# Side-chain replacements in a minibinder for a PPOX class F420-dependent oxidoreductase

The target is a PPOX class F420-dependent oxidoreductase from Actinomycetes.

Target sequence: MCRRGAVRSVAGMRTATDFHELAGARYILLTTYRRDGTPVPTPLWHVVIDGVVYTSTGEGLGKVKRIRHNPDVTISACTVRGRPTGPTYAARARVLEGAESRWANRKKRNRYLLGPLVHAVERVVQRHRFVGIAIEPAG

Starting binder sequence: MREKLDEYRERLEAIDDDDEDAKEEVWAEIREALMEYFDELTEDVSSEYKRYGDEFLISVAQNVGVFPVEDLIKLISLFEEFVALARQ

Structure prediction before any mutation:
């Protein structure tokens, strides 16, 4: 059980009331956890809407399975290399379904789909199923 | 880079299909190798072209593992051509 005061001390992480301050970041580092507690950090495109971070990823990737089993994640702003550029926040992730999943994927793509190279990558990637992910403050 | 990716492909093929953690570790190594390589490729191009390279890099990096290594090789070749044109 995590007490309200203890949320601030989880692995040295900060808490937030919403994630509007991440709206200006070009990338976020999402860390999901294996069953044995091993952190798996992934830099991702994102968008912030009403204080919630949205992203999307391939449905069959390990991060999706990890979130379904353990929604406790961390999130921070990062460089394209995945090096954190700000505080790491405790958060909860939720795998989206149906129209909400498609909406989140569209919002993320609209923010980043900016040129012929990215379009070329997206044409290859579009052959696979995607799922949206909502990420909210833990506490 | 192609030889390195061929070695990664062989490592992935040797991993049990059920061992997703081991596969993810190889893909993480591929992501790191790609980041290093793209940084070298874009070292002396303009900041506008470097920004396009960054977006290409992260679009590939966030989707590493979705498609086979052969498609990754083709996308890297396309990026190399883009950078070569940027230097003209």
């Amino acid at each position: 059980m995590c007490r309200r005061g203890a949320v601030r001390s989880v692995a040295g992480m900060r808490t937030a009331t919403d994630f509007h301050e991440l709206a200006g970041a070009r990338y976020i580092l999402l860390t999901t956890y294996r069953r044995d507690g091993t952190p798996v950090p992934t830099p991702l495109w994102h968008v912030v809407i009403d204080g919630v971070v949205y992203t999307s990823t391939g449905e069959g990737l390990g991060k999706v399975k990890r979130i379904r089993h353990n929604p406790d994640v961390t999130i921070s702003a990062c460089t394209v290399r995945g090096r954190p550029t700000g505080p790491t926040y405790a958060a909860r992730a939720r795998v989206l379904e149906g129209a909400e999943s498609r909406w989140a994927n569209r919002k993320k793509r609209n923010r980043y789909l900016l040129g012929p190279l990215v379009h070329a990558v997206e044409r290859v990637v579009q052959r696979h199923r995607f799922v949206g992910i909502a990420i909210e403050p833990a506490g | 880079m192609r030889e390195k990716l061929d070695e990664y492909r062989e490592r992935l093929e040797a991993i049990d299909d059920d061992d997703e953690d081991a596969k993810e570790e190889v893909w993480a190594e591929i992501r790191e190798a790609l980041m290093e390589y793209f940084d070298e490729l874009t070292e002396d191009v303009s900041s506008e072209y470097k920004r396009y390279g960054d977006e290409f890099l992260i679009s590939v990096a966030q989707n590493v593992g979705v498609f086979p290594v052969e498609d990754l090789i083709k996308l890297i070749s396309l990026f190399e051509e883009f950078v070569a044109l940027a230097r003209q």

All structures and changes in binding described here are computed predictions, not measurements.

## E24Y + E55Q + F56M + N63L

Each candidate is compared with its parent, the best design so far, initially the starting binder. Binder E24 forms salt bridges with target R34 and R66, while binder E55 pairs with target R26 and hydrogen-bonds to Y27 and W45. Binder F56 and N63 touch target V121 and V125, respectively.

The binder with these replacements is predicted to underperform the parent badly. It has no reliable modelled position on the target. Losing two acids that face arginines may contribute, but the four effects cannot be separated.

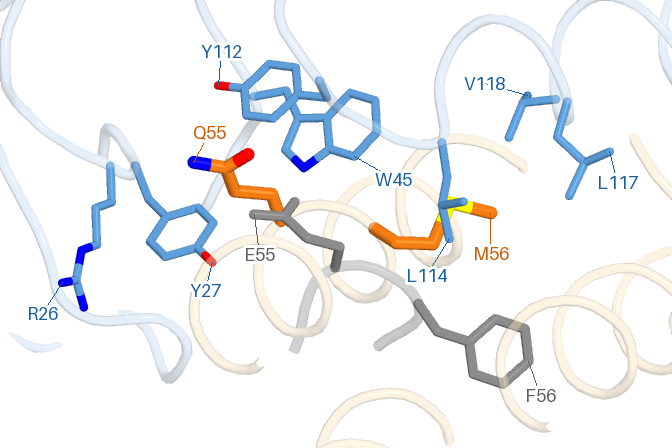
E55Q and F56M near target R26, Y27, W45 and L117, with old side chains gray, new ones orange and target residues blue. Only one of the repeated predictions is pictured each time, with dashes for its possible hydrogen bonds; the description keeps to bonds found in a majority of the models.

## D21Q + E25D

Binder D21 forms a salt bridge with target R34, which binder E25 only grazes. Of the two designs, the better predicted binder is the parent, by far. The candidate's placement is uncertain. Glutamine gives up the charge at 21, a plausible cost, though the shorter acid at 25 may also matter.

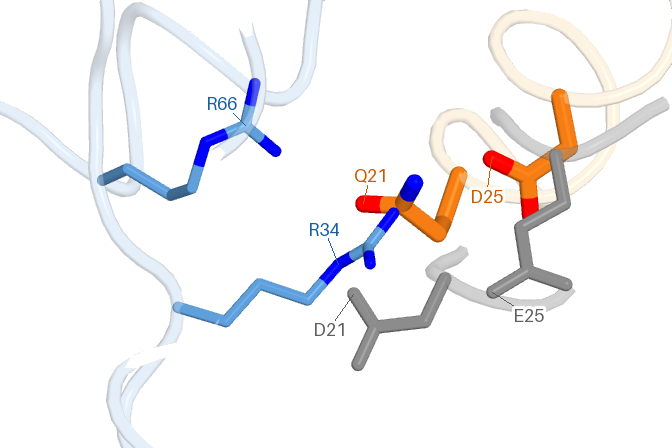
D21Q and E25D, overlaid on the parent's pose, with target R34 and R66.

## D21N + L78F

Binder D21 pairs with target R34, and binder L78 rests against target L117. With both replacements in place, the target is predicted to be engaged much less well than by the parent. No dependable complex emerges. Neutralizing D21 is again a suspect, but the added bulk at 78 could be responsible.

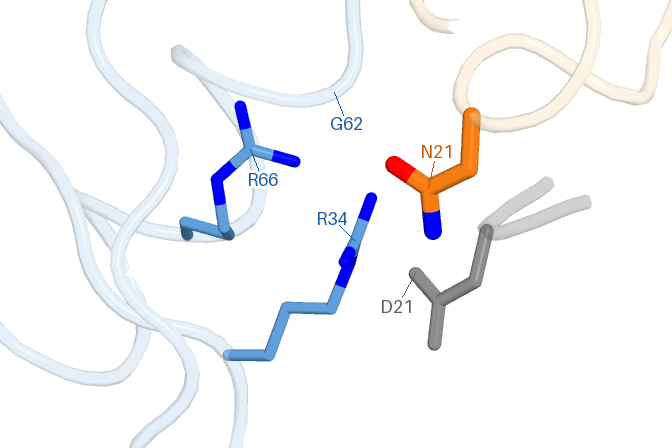
D21N, overlaid on the parent's pose, near target R34, G62 and R66.

## I58V

Binder I58, in helix 3, sits against target Y27, P43, W45 and V80. The binder with I58V is predicted to outbind the parent and becomes the new parent.

Valine keeps these neighbours and adds target L44, so one less carbon may let the helix seat more snugly. In helix 2, binder E20 leaves target K65 to touch L61 and hydrogen-bond to the G62 backbone, and binder E32 comes against target R81.

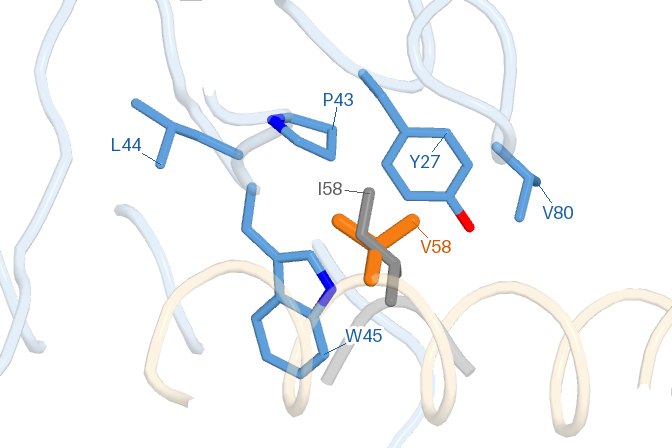
I58V among target Y27, P43, L44, W45 and V80.

## S59I

Binder S59 touches target W45 and hydrogen-bonds to E122. Between the parent and the S59I candidate, the parent is expected to bind better.

Isoleucine retains target W45 and reaches L114, but loses the hydrogen bond, and binder E20 and E32 lose their recently gained contacts. A larger, branched side chain may disturb how the binder sits.

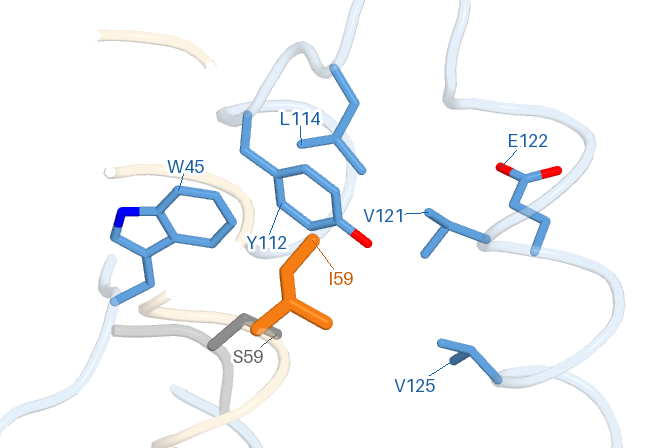
S59I near target W45, L114, V121 and E122.

## Y52L + F79M

Binder Y52 lies against target L113 and G115, and binder F79 against target L117. With Y52L + F79M in place, predicted engagement falls far below the parent's.

Binder L52 only brushes target L114, and binder M79 scarcely reaches target L117. Giving up both rings appears to thin the hydrophobic contact, although neither replacement can be blamed individually.

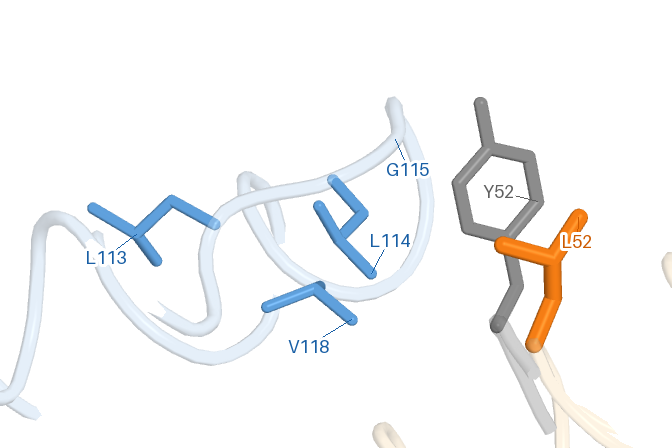
Y52L beside target L113, L114, G115 and V118.

## F79H

Binder F79, in helix 4, meets target L117. The binder with F79H is predicted to underperform the parent.

Histidine still touches that leucine, but its smaller, more polar ring is probably a poorer partner for a hydrocarbon side chain. Binder E20 also slips away from target L61 and G62.

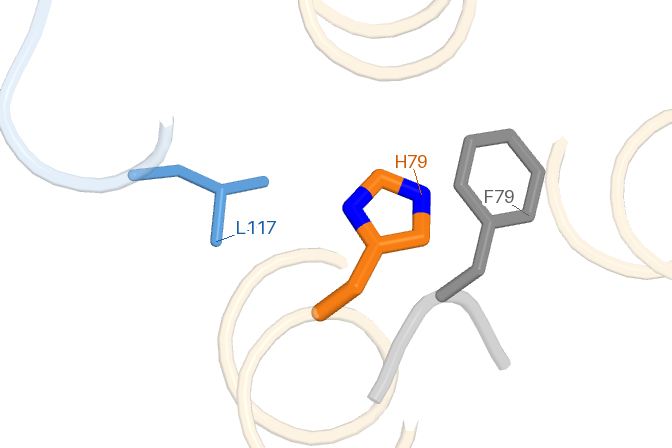
F79H beside target L117.

## F56S + V58T + F67W + F79Q

Binder V58 occupies the patch around target W45. Binder F56 touches target L117 and V121, binder F67 touches target V124 and V125, and binder F79 touches target L117.

Of parent and candidate, the parent is the much stronger predicted binder. The candidate cannot be placed with confidence. Three nonpolar side chains become polar together, which probably suits these oily surfaces poorly, though the larger tryptophan may contribute too.

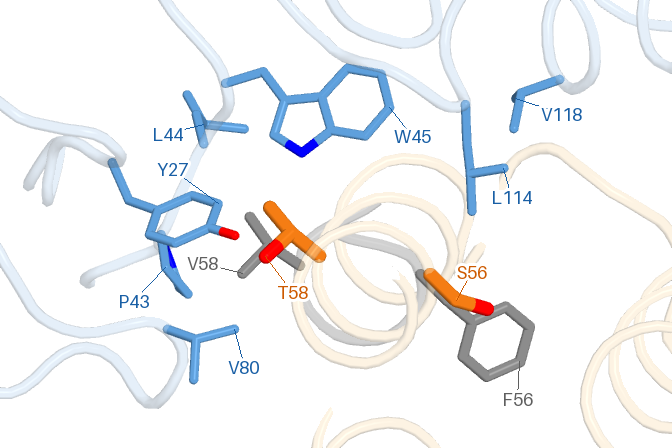
V58T and F56S near target Y27, W45, V80, L114 and V118.

## E32R

Binder E32 forms salt bridges with target R81 and R83. With E32R in place, the target is expected to be engaged less well than by the parent.

The new arginine makes no lasting contact with the target. Reversing the charge removes the salt bridges and presumably introduces repulsion from this basic loop.

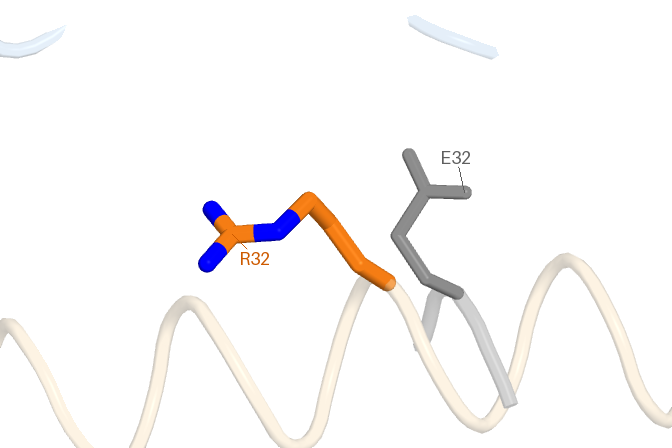
E32R, with the parent overlaid on the new pose and no target residue close enough to show.

## V58A

Binder V58 contacts target Y27, P43, L44, W45 and V80. The binder with V58A is predicted to underperform the parent severely, and its bound position is unresolved.

A lone methyl group probably leaves this patch underfilled. Since valine also surpasses isoleucine, the position seems to need a particular size rather than simply a smaller residue.

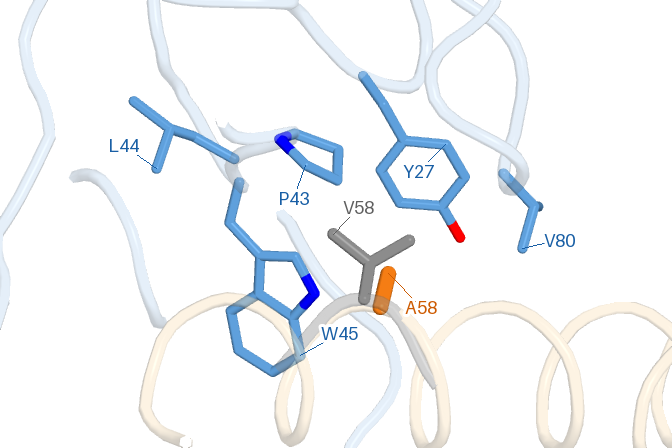
V58A, overlaid on the parent's pose, among target Y27, P43, L44, W45 and V80.

## E20V

Binder E20 touches target L61 and hydrogen-bonds to the backbone of G62. Of the parent and the E20V candidate, the prediction strongly favors the parent.

No convincing binding arrangement is found. Valine is shorter and its side chain cannot accept a hydrogen bond, so it probably cannot anchor helix 2 here.

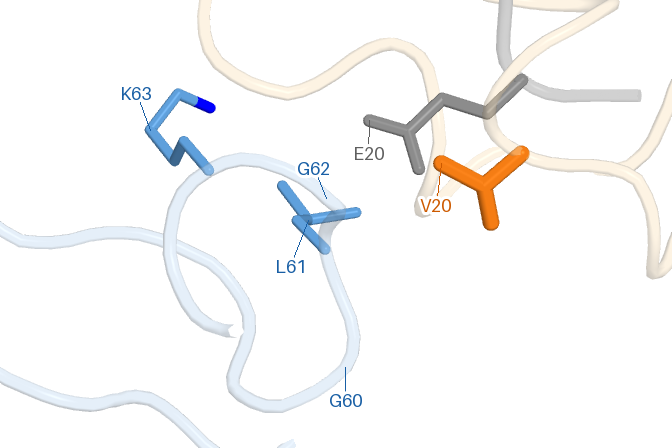
E20V near target G60, L61, G62 and K63.

## E20K + D21G + F56Y + V58P

Binder E20 contacts target L61 and G62, and binder D21 pairs with target R34. Binder F56 rests on target L117 and V121, and binder V58 on the patch around target W45.

With these replacements in place, modelled engagement is far poorer than the parent's, and the candidate's orientation is uncertain. Two acids disappear, while glycine and proline both tend to destabilize helices. Any of the changes could contribute.

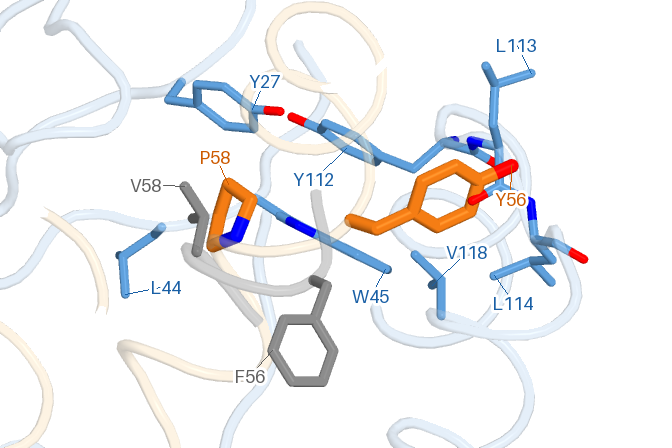
F56Y and V58P, overlaid on the parent's pose, near target Y27, W45, L114 and V118.

## M35L + V66L

Binder M35 touches target V80 and R81. Binder V66, at the end of helix 3, touches target L61 and H128. The binder with M35L + V66L is predicted to outbind the parent and takes its place.

Binder L35 keeps methionine's partners, while binder L66 extends to target G58 and V125 as well. Fuller packing at 66 is a plausible explanation, but neither replacement is tested alone.

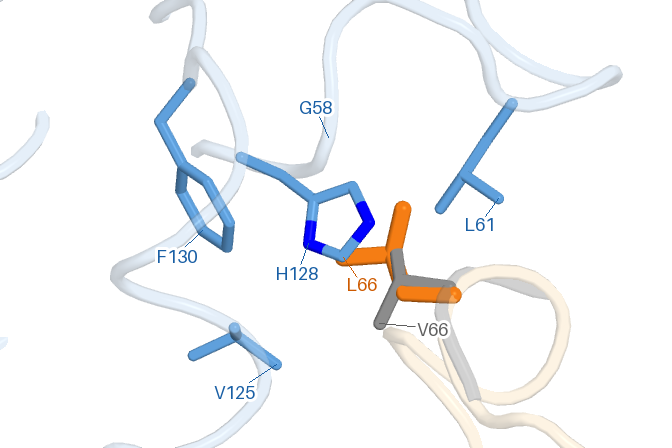
V66L among target G58, L61, V125, H128 and F130.

## R31K + D54G

Binder R31 hydrogen-bonds to the backbone of target V80, and binder D54 leans on that same valine. Of the two designs, the parent is predicted to bind far better.

Binder K31 only skims target P41 and P43, and binder G54 hardly reaches target Y27 and V80. The pair probably loosens the hold on V80, and glycine may also weaken helix 3.

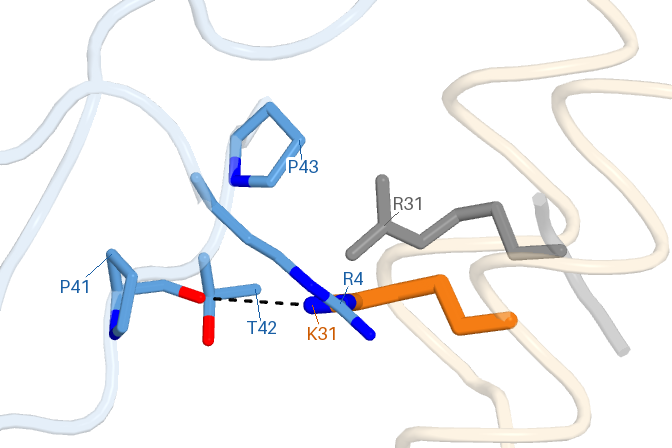
R31K, with the parent overlaid on the new pose, near target R4, P41, T42 and P43.

## Y52E

Binder Y52 contacts target L113 and G115. With Y52E in place, the target is predicted to be engaged less well than by the parent.

Glutamate touches target G115, L117 and V118 and hydrogen-bonds to the backbone of the latter two, but leaves L113. Binder E20 and R31 lose their hydrogen bonds to the target backbone. These losses, or the cost of shielding a charge from water, may outweigh the new bonds.

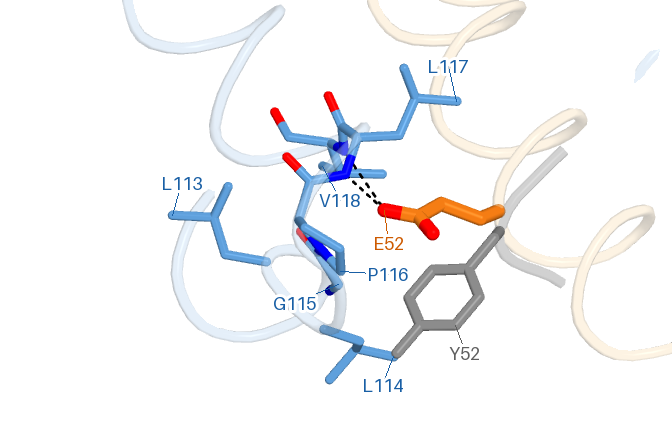
Y52E beside target L113, G115, L117 and V118.

## R51L

Binder R51 lies against target L113 and R26, close to the latter's like charge. The binder with R51L is predicted to underperform the parent by a wide margin.

Leucine holds no persistent target contact, and binder E20 and R31 again lose their hydrogen bonds. Arginine's long side chain may supply packing worth more than the repulsion costs.

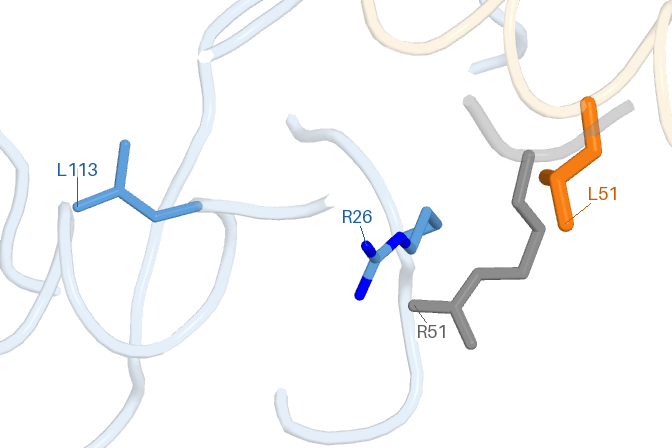
R51L near target R26 and L113.

## E48S + Y52L + F67M + F82W

Binder E48 grazes target L113, and binder Y52 contacts target L113 and G115. Binder F67 covers target V121, V124 and V125, and binder F82 touches target L117. Of parent and candidate, the better predicted binder is the candidate, which is carried forward.

Binder S48, M67 and W82 keep their predecessors' partners, and binder L52 retains target L113. Elsewhere, binder D54 gains a salt bridge with target R26, and binder N63 moves from target T57 and V125 to F130. The contacts do not single out a cause. Y52L also appears in the much poorer F79M combination, so its own effect remains unknown.

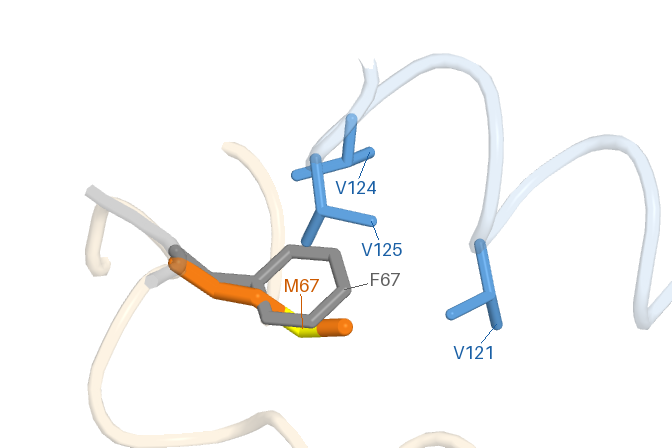
F67M against target V121, V124 and V125.

## S59T

Binder S59 sits against target W45. With S59T in place, predicted engagement is much weaker than the parent's.

Threonine touches target V121 instead, and the salt bridge between binder D54 and target R26 disappears. Like isoleucine, threonine branches next to the backbone, suggesting that this position accommodates such branching poorly.

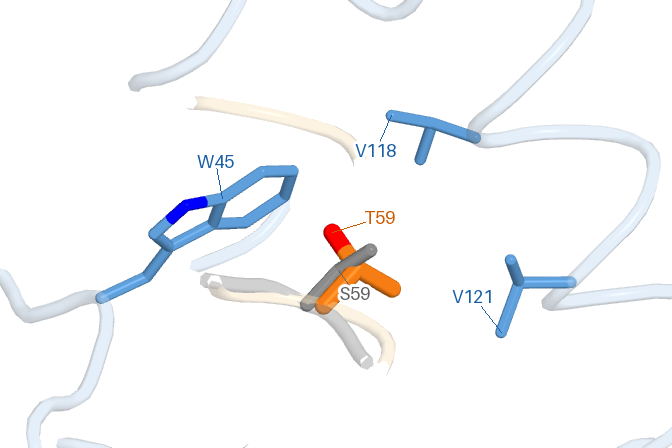
S59T near target W45, V118 and V121.

## L35I

Binder L35 contacts target V80 and R81. The binder with L35I is predicted to underperform the parent greatly.

Isoleucine keeps target R81 but loses V80, and binder E20 and E32 lose contacts too. The two isomers are equally large, so shape is the likely cause: branching nearer the backbone may reduce reach and suit the helix less well.

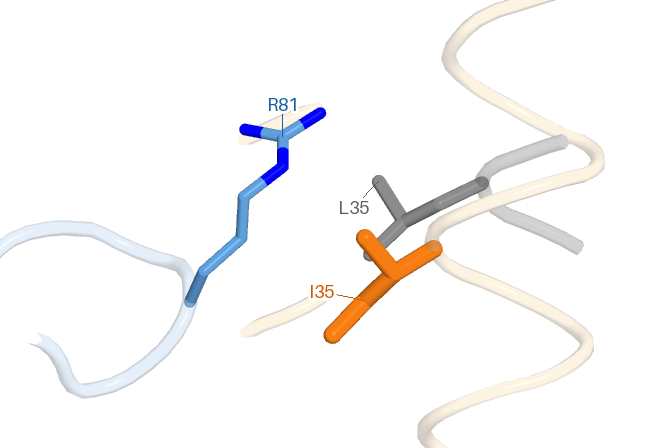
L35I, with the parent overlaid on the new pose, beside target R81.

## The resulting design

The best design carries M35L + E48S + Y52L + I58V + V66L + F67M + F82W. It is predicted to bind far better than the starting binder, and its interface is modelled with confidence.

Final binder sequence: MREKLDEYRERLEAIDDDDEDAKEEVWAEIREALLEYFDELTEDVSSSYKRLGDEFLVSVAQNVGLMPVEDLIKLISLFEEWVALARQ

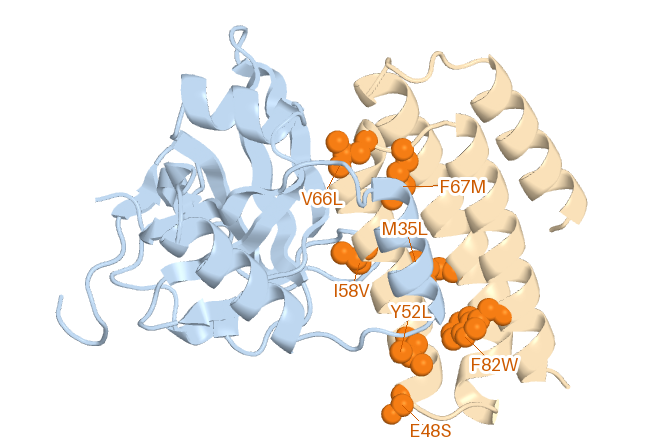
The final complex, with the target pale blue, the binder pale orange and side chains that differ from the start as orange spheres.

## What this target wants from a binder

The predictions favor closely fitted side chains on binder helix 3. Against target Y27, P43, L44, W45 and V80, position 58 does best with valine, ahead of isoleucine and alanine. Serine at 59 is preferred to threonine or isoleucine, and arginine at 51 to leucine despite nearby target R26. Binder E55 and Q62 add modelled hydrogen bonds around target W45.

Along target L117, V121, V124 and V125, the favored design presents nonpolar residues: binder F56, L66, M67, L75, L78, F79 and W82. Phenylalanine surpasses histidine at 79, whereas L66, M67 and W82 are supported only in combination with other replacements.

On binder helix 2, the predictions favor glutamate at 20 for target L61 and G62, glutamate at 32 for target R81, and leucine over isoleucine at 35 for target V80. Keeping binder D21 opposite target R34 and binder R31 beside target V80 also looks prudent, though neither is changed alone.

The predictions argue against removing or reversing the helix 2 acids, putting polar groups on the hydrophobic face, and adding bulk or branching at 59. Extra local contacts are not enough, since poorer candidates often gain some while losing the backbone hydrogen bond made by binder E20.